User: My target is a bacterial YigZ family protein: MTPITKPAEFQVTEQRSRFLAEARPAASLDEIKGVVAAKRKKLRKANHHVWACRFHDDQGRLVEQARDDGEVGRPGMALLELLRHEDLEGMLIVSRIFGGVKLGPGGVKRAFRAAAQGALGKLGARR

The starting nanobody is: EVQLVESGGGLVQAGESLRLSCAASGSISKFLIPGWYRQPPGKQREGVAAIFLDDIPLYAESVKGRFAISKANAKNTVYLQMNSLRPEDTAVYYCKVTRRLRDYWGQGTQVTVSS

The predicted pose of the binder on its target:
């Protein structure tokens, strides 16, 4: 399992909605709660803060959670699936600022996933 | 260990087209964000195009409408179709893939566009 060791951000615009992704270290649910609260405070125009996490707790147990924050299309699970696919430890959070054009559930899911992939791509180290 | 081999570069005149290929030694479907980058003479490397899961493309503004990225999973290959080439597109073009927070780069292929 590869730890995310530093934060990285990426933004995607889809149908005038903005999707602001961050990939970052996370090792506890309390830490994640603080990250989500800070995003709500900083990004007041964001309607949804979707996140997922994957990490081992102090007893070596795997913790996985996903949250949609009221979005359609289960984008939280899509973020968790990315963490699983890449065998990563940490969290992904994507905040959406609605742009006036509705996306269907599939379009929403794809936009959240695209933004999160962009953030992960910024973390790549050269071999 | 992943190896990437670019091909399809060359010398062309402005307005002409080239198609770059990037063949991967492993399954391309396992990688995030297959993409193309370029380094113009005397400048830093810059992103050109990338393709996300679900085949969503992303392009630099300078190439939108002229370049198209695609992939063929069965052939483990990523393509960049470059149309309406301009002298400012002259650069070494590199393909990149990412897996488990590691970037894998090809050696690059030269594209030179004469006016």
């Amino acid at each position: 399992m590869t730890p995310i060791t530093k934060p990285a951000e990426f933004q995607v615009t889809e149908q005038r909605s903005r999707f602001l992704a961050e990939a970052r270290p996370a090792a506890s649910l309390d830490e994640i709660k603080g990250v989500v609260a800070a995003k709500r405070k900083k990004l007041r125009k964001a309607n949804h803060h979707v996140w997922a996490c994957r990490f081992h707790d102090d007893q070596g147990r795997l913790v996985e959670q996903a949250r949609d924050d009221g979005e359609v299309g289960r984008p939280g699970m899509a973020l968790l699936e990315l963490l699983r696919h890449e065998d990563l430890e940490g969290m992904l959070i994507v905040s959406r600022i609605f742009g006036g054009v509705k996306l269907g559930p599939g379009g929403v899911k794809r936009a959240f996933r695209a933004a999160a992939q962009g953030a992960l791509g910024k973390l790549g180290a050269r071999r | 260990e992943v190896q990437l081999v670019e091909s399809g570069g060359g010398l062309v005149q402005a307005g002409e087209s080239l198609r770059l290929s990037c063949a991967a030694s492993g399954s391309i479907s396992k990688f995030l964000i297959p993409g193309w980058y370029r380094q113009p003479p005397g400048k830093q490397r810059e992103g050109v195009a990338a393709i996300f899961l679900d085949d969503i493309p992303l392009y630099a503004e300078s190439v939108k409408g002229r370049f198209a990225i695609s992939k063929a999973n069965a052939k483990n290959t990523v393509y960049l179709q470059m149309n309406s080439l301009r002298p400012e597109d002259t650069a070494v073009y590199y393909c990149k893939v990412t897996r488990r927070l590691r970037d894998y780069w090809g050696q690059g292929t030269q594209v030179t566009v004469s006016s």

How does it sit?

Advisor: It lies against the target's helices and C-terminal tail. Numbered sequentially along each chain, binder L32, I33, F52 and L53 gather around target Q117, binder D54 forms a salt bridge with target R113, and binder L58 rests on target F10. In CDR3, L101 nestles against target T2, I4, L88 and L123. All structures and effects here are computational predictions, without experimental confirmation.

User: Is binding diminished in the L58V+Y104Q candidate?

Advisor: Yes, predicted binding is diminished. Binder position 58 loses target F10, and position 104 loses target R127. Valine may be too short, and glutamine lacks a ring to lay against arginine, but their effects cannot be separated. The starting design remains the template, the best so far on which each candidate builds.

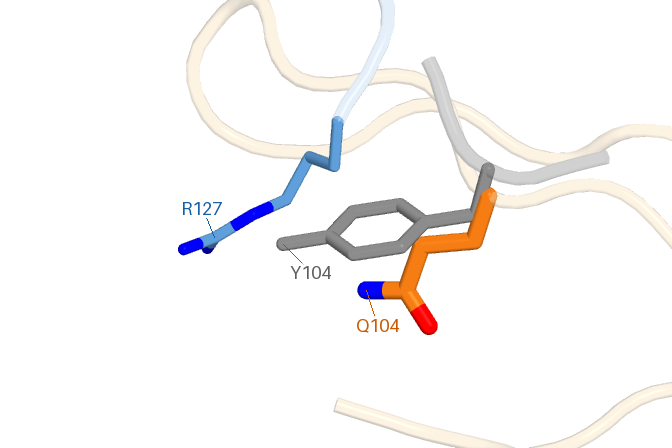
Y104Q beside target R127, with the old side chain gray, the new one orange and target residues blue. Only one of the repeated predictions is pictured each time, with dashes for its possible hydrogen bonds; a bond that most other predictions lack is treated as absent in the text.

User: Does F52S+R99G weaken the interaction?

Advisor: Yes, the modelled interaction weakens greatly, and no reliable placement emerges. In the template, binder F52 covers target A114 and Q117, while binder R99 only grazes target H85 and E86. Serine gives up aromatic packing and glycine may loosen CDR3, so either could contribute. Neither is kept.

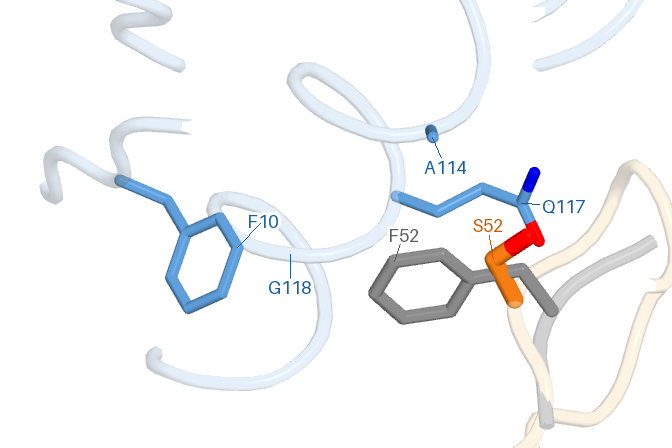
F52S, overlaid on the template's pose, with target F10, A114, Q117 and G118.

User: Does binding get worse or better with L58F+T98R+R100K?

Advisor: Much better, by prediction, and this becomes the template. Binder F58 reaches target V12 as well as F10. Where binder T98 merely brushed target E86, R98 hydrogen-bonds to the backbone of target L120 and L123; arginine plausibly suits the exposed carbonyls at a helix end. Binder K100 keeps the backbone hydrogen bond to target E86 and adds packing against E86 and D87.

Elsewhere, binder K30 and R99 gain hydrogen bonds to target H85, and binder L101 pairs backbones with target R126 while leaving I4. No single mutation can take the credit.

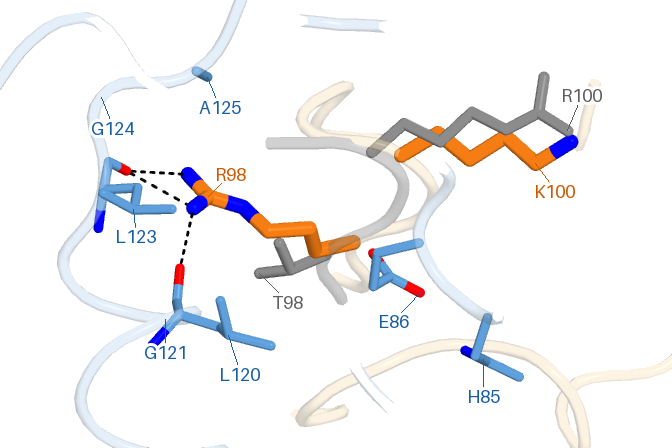
R100K and T98R with target H85, E86, L120, L123 and their neighbours.

User: How does P34L+L53R look for binding?

Advisor: Promising: computed binding improves, and both join the template. Binder L53 lay against target Q117; R53 instead forms a salt bridge with target E81 and leans on H85, though it nears the like-charged R113. Binder D54 gains a hydrogen bond to target Q117. Binder position 34 has no stable target contact either way, but could act indirectly.

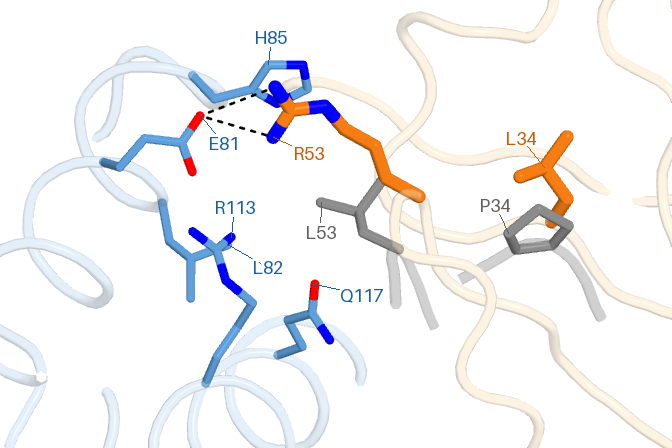
L53R and P34L with target E81, L82, H85, R113 and Q117.

User: Should I expect I56D+L101D to leave binding intact, or change it?

Advisor: Expect a large change for the worse, with no dependable binding pose. Binder I56 sits on target A114, and binder L101 against target L88, L123 and R126. Putting charged aspartates against these largely nonpolar surfaces is probably costly. The template stands.

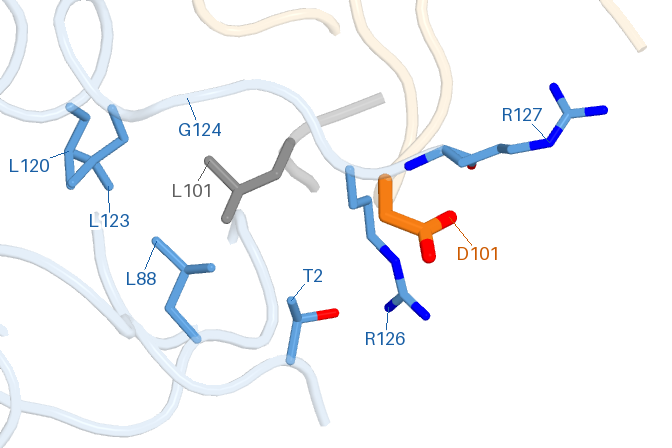
L101D, overlaid on the template's pose, with target residues including L88, L123 and R126.

User: Is binding diminished with I33Y+F58P+R99Y?

Advisor: Yes, sharply in the prediction, which cannot place this candidate with confidence. Binder I33 and R99 touch the target only lightly in the template, so tyrosines might crowd it. Proline removes the ring resting on target F10 and may distort the binder's strand. All three are dropped.

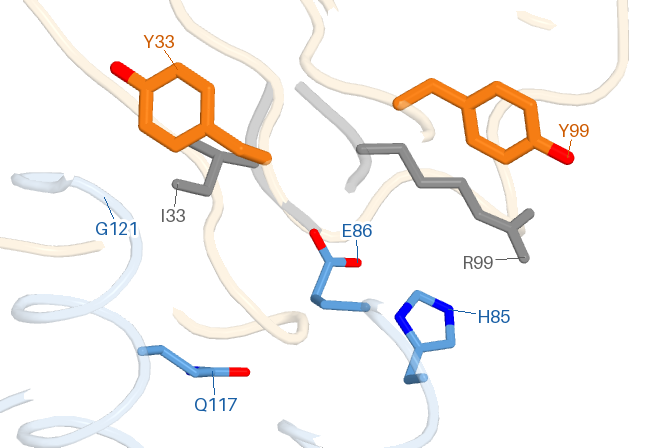
R99Y and I33Y, overlaid on the template's pose, with target H85, E86, Q117 and G121.

User: Does L32N+I33A weaken the interaction?

Advisor: Yes, it is predicted to weaken severely, leaving the pose uncertain. Binder L32 fits against target E86, Q117 and L120, while binder I33 skims target Q117 and G121. A polar asparagine and a small alanine probably strip hydrophobic packing from CDR1. The template is unchanged.

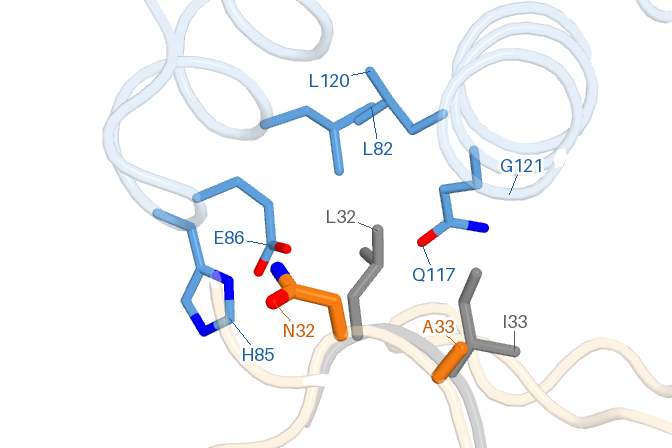
L32N and I33A, overlaid on the template's pose, with target residues including E86, Q117 and L120.

User: Is binding worse or better with R53Y+F58I?

Advisor: Worse, most likely, going by the prediction. Binder Y53 still lies on target H85 but cannot make the salt bridge to E81, and binder I58 hardly reaches target F10. Lost charge pairing and thinner packing could both matter. Neither mutation is carried forward.

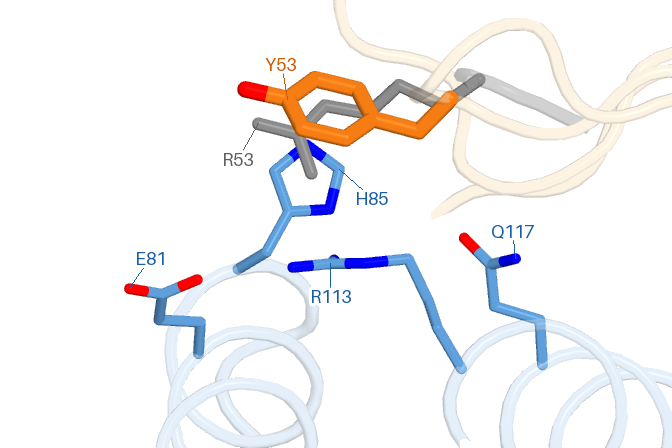
R53Y with target E81, H85, R113 and Q117.

User: How does I56T+P57T look?

Advisor: Promising: modelled binding improves, making this the template. Binder T56 sits on target A114 as isoleucine did, and binder position 57 still has no lasting contact. Binder F58 gains target A114 and binder L101 gains target T2, but other contacts lapse, including binder L32 with target Q117. The contacts do not clearly explain the gain.

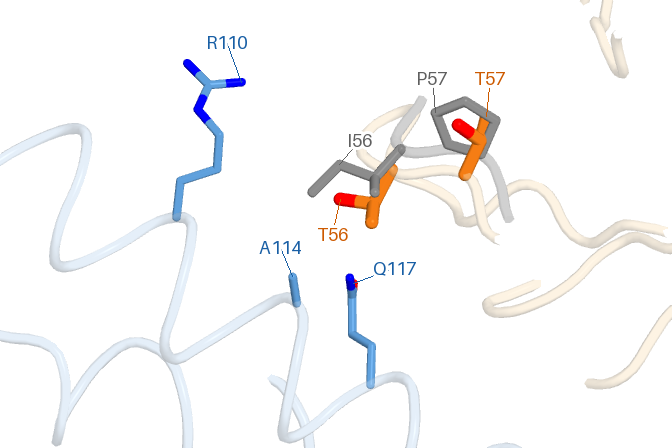
I56T and P57T with target R110, A114 and Q117.

User: Should I expect F58M+R98S to change binding?

Advisor: Yes, expect a change for the worse. Binder M58 retains target F10 and A114 but misses V12. Binder S98, presumably too short, loses the hydrogen bonds to the backbone of target L120 and L123. The template keeps F58 and R98.

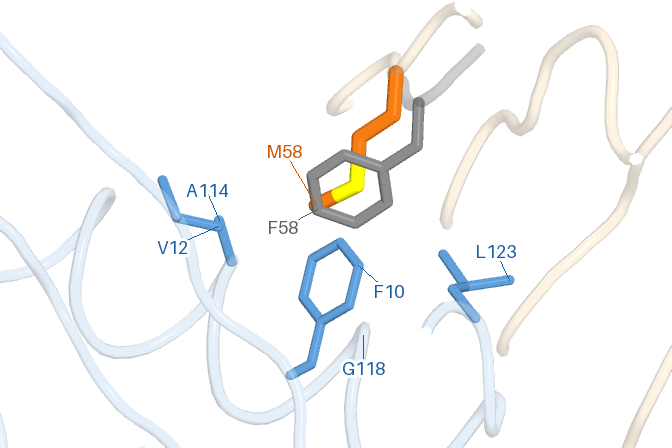
F58M with target F10, V12, A114, G118 and L123.

User: Is binding diminished in the K30H+R53N candidate?

Advisor: Yes, computed binding is diminished, so the template stays. Binder H30 preserves the hydrogen bond to target H85, which uses the binder's backbone. Binder N53 loses the salt bridge to target E81 and the hydrogen bond to H85. That points toward position 53, without isolating it.

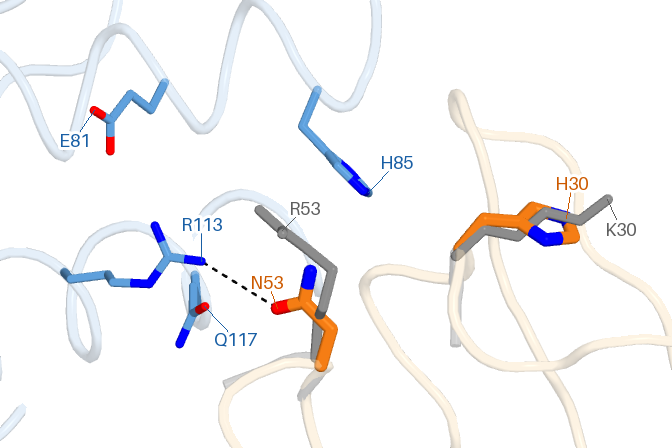
R53N and K30H with target E81, H85, R113 and Q117.

User: Does K100N+R102Q weaken the interaction?

Advisor: No, the predicted interaction is essentially unaffected. Binder N100 keeps its contacts with target E86 and trades packing on D87 for a backbone hydrogen bond with R126. Binder Q102 removes a positive charge near target R127. These changes may cancel or simply matter little, and the template is retained.

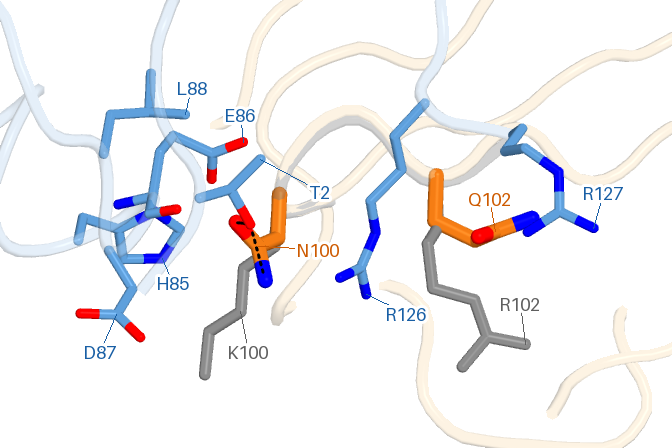
K100N and R102Q with target residues including E86, D87, R126 and R127.

User: Does binding get worse or better with F58L+R98L+K100R?

Advisor: Far worse, according to the prediction. Binder L58 holds target F10 but loses V12 and A114, and binder R100 loses target D87. Binder L98 has no side-chain donor for the target's backbone and only brushes the surface. Positions 58 and 100 revert to their starting residues, so this probably undoes much of the earlier gain. None is kept.

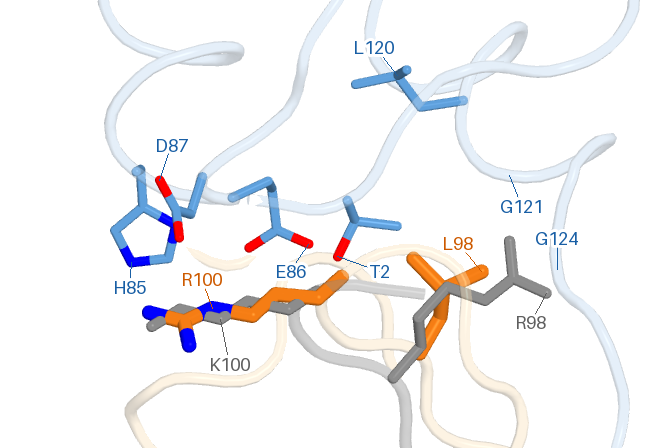
K100R and R98L with target residues including E86, D87, L120 and G121.

User: How does F58S+R99K look for binding?

Advisor: Poor; modelled binding deteriorates greatly. Binder S58 leaves the target's F10, V12 and A114 patch altogether, and binder K99 lacks arginine's hydrogen bond to target H85. Uncovering that nonpolar patch is a plausible cause, though both losses may count. The template holds.

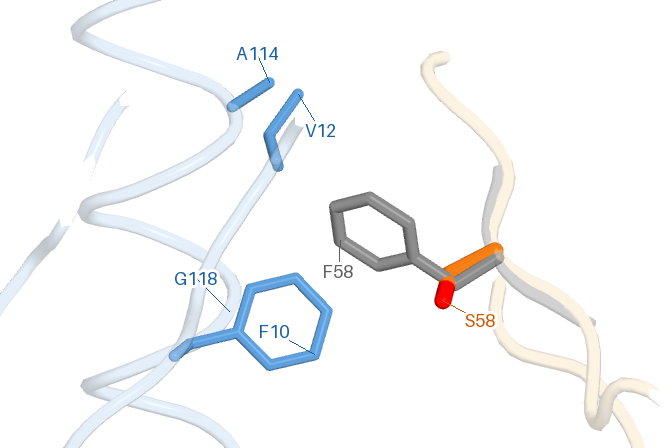
F58S with target F10, V12, A114 and G118.

User: Should I expect F52L+R98L to leave binding intact?

Advisor: No, expect it to become much worse. Binder L52 still meets target Q117 and adds A114, whereas binder L98 again forfeits the hydrogen bonds to target L120 and L123. Losing arginine seems the likelier cause, although binder D54 also loses its bond to target Q117. Neither mutation is adopted.

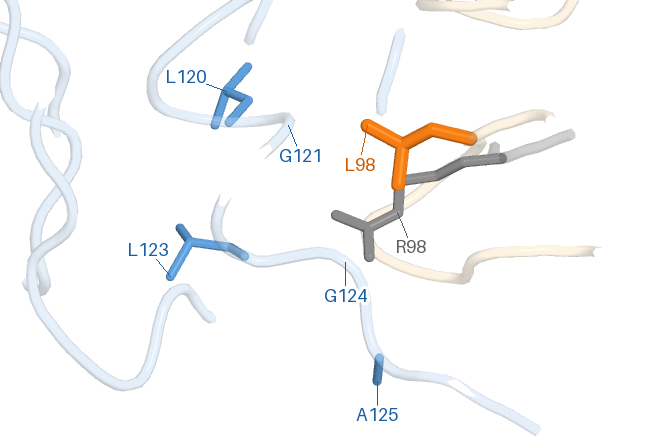
R98L with target L120, G121, L123, G124 and A125.

User: Which design is best overall?

Advisor: The template carrying P34L+L53R+I56T+P57T+L58F+T98R+R100K has a confidently modelled interface and far better predicted binding than the start. Its sequence is: EVQLVESGGGLVQAGESLRLSCAASGSISKFLILGWYRQPPGKQREGVAAIFRDDTTFYAESVKGRFAISKANAKNTVYLQMNSLRPEDTAVYYCKVRRKLRDYWGQGTQVTVSS

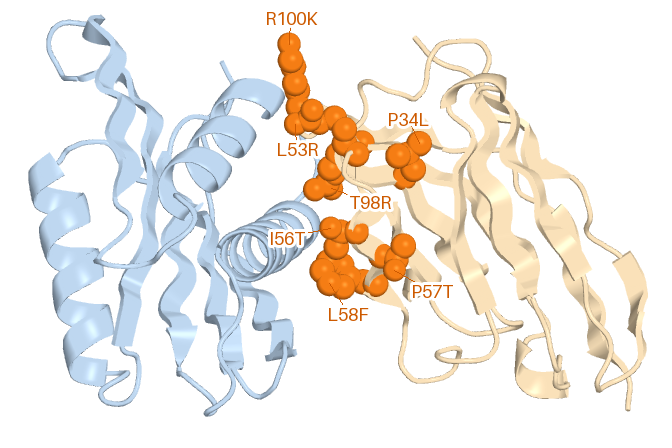
The whole final complex, target pale blue and binder pale orange, with side chains that differ from the start as orange spheres.

User: What does this target want from a binder?

Advisor: The predictions favor phenylalanine at binder position 58 over target F10, V12 and A114; arginine at binder 98 for the backbone of target L120 and L123; and arginine at binder 53 for target E81 and H85. They also favor keeping the binder's hydrophobic L32, F52 and L101, while its positions 100 and 102 tolerate neutral polar residues.

They argue against smaller or nonaromatic residues at binder 58, giving up either arginine, and placing aspartates against nonpolar target surfaces. Because every candidate combines mutations, each single-position preference remains an inference.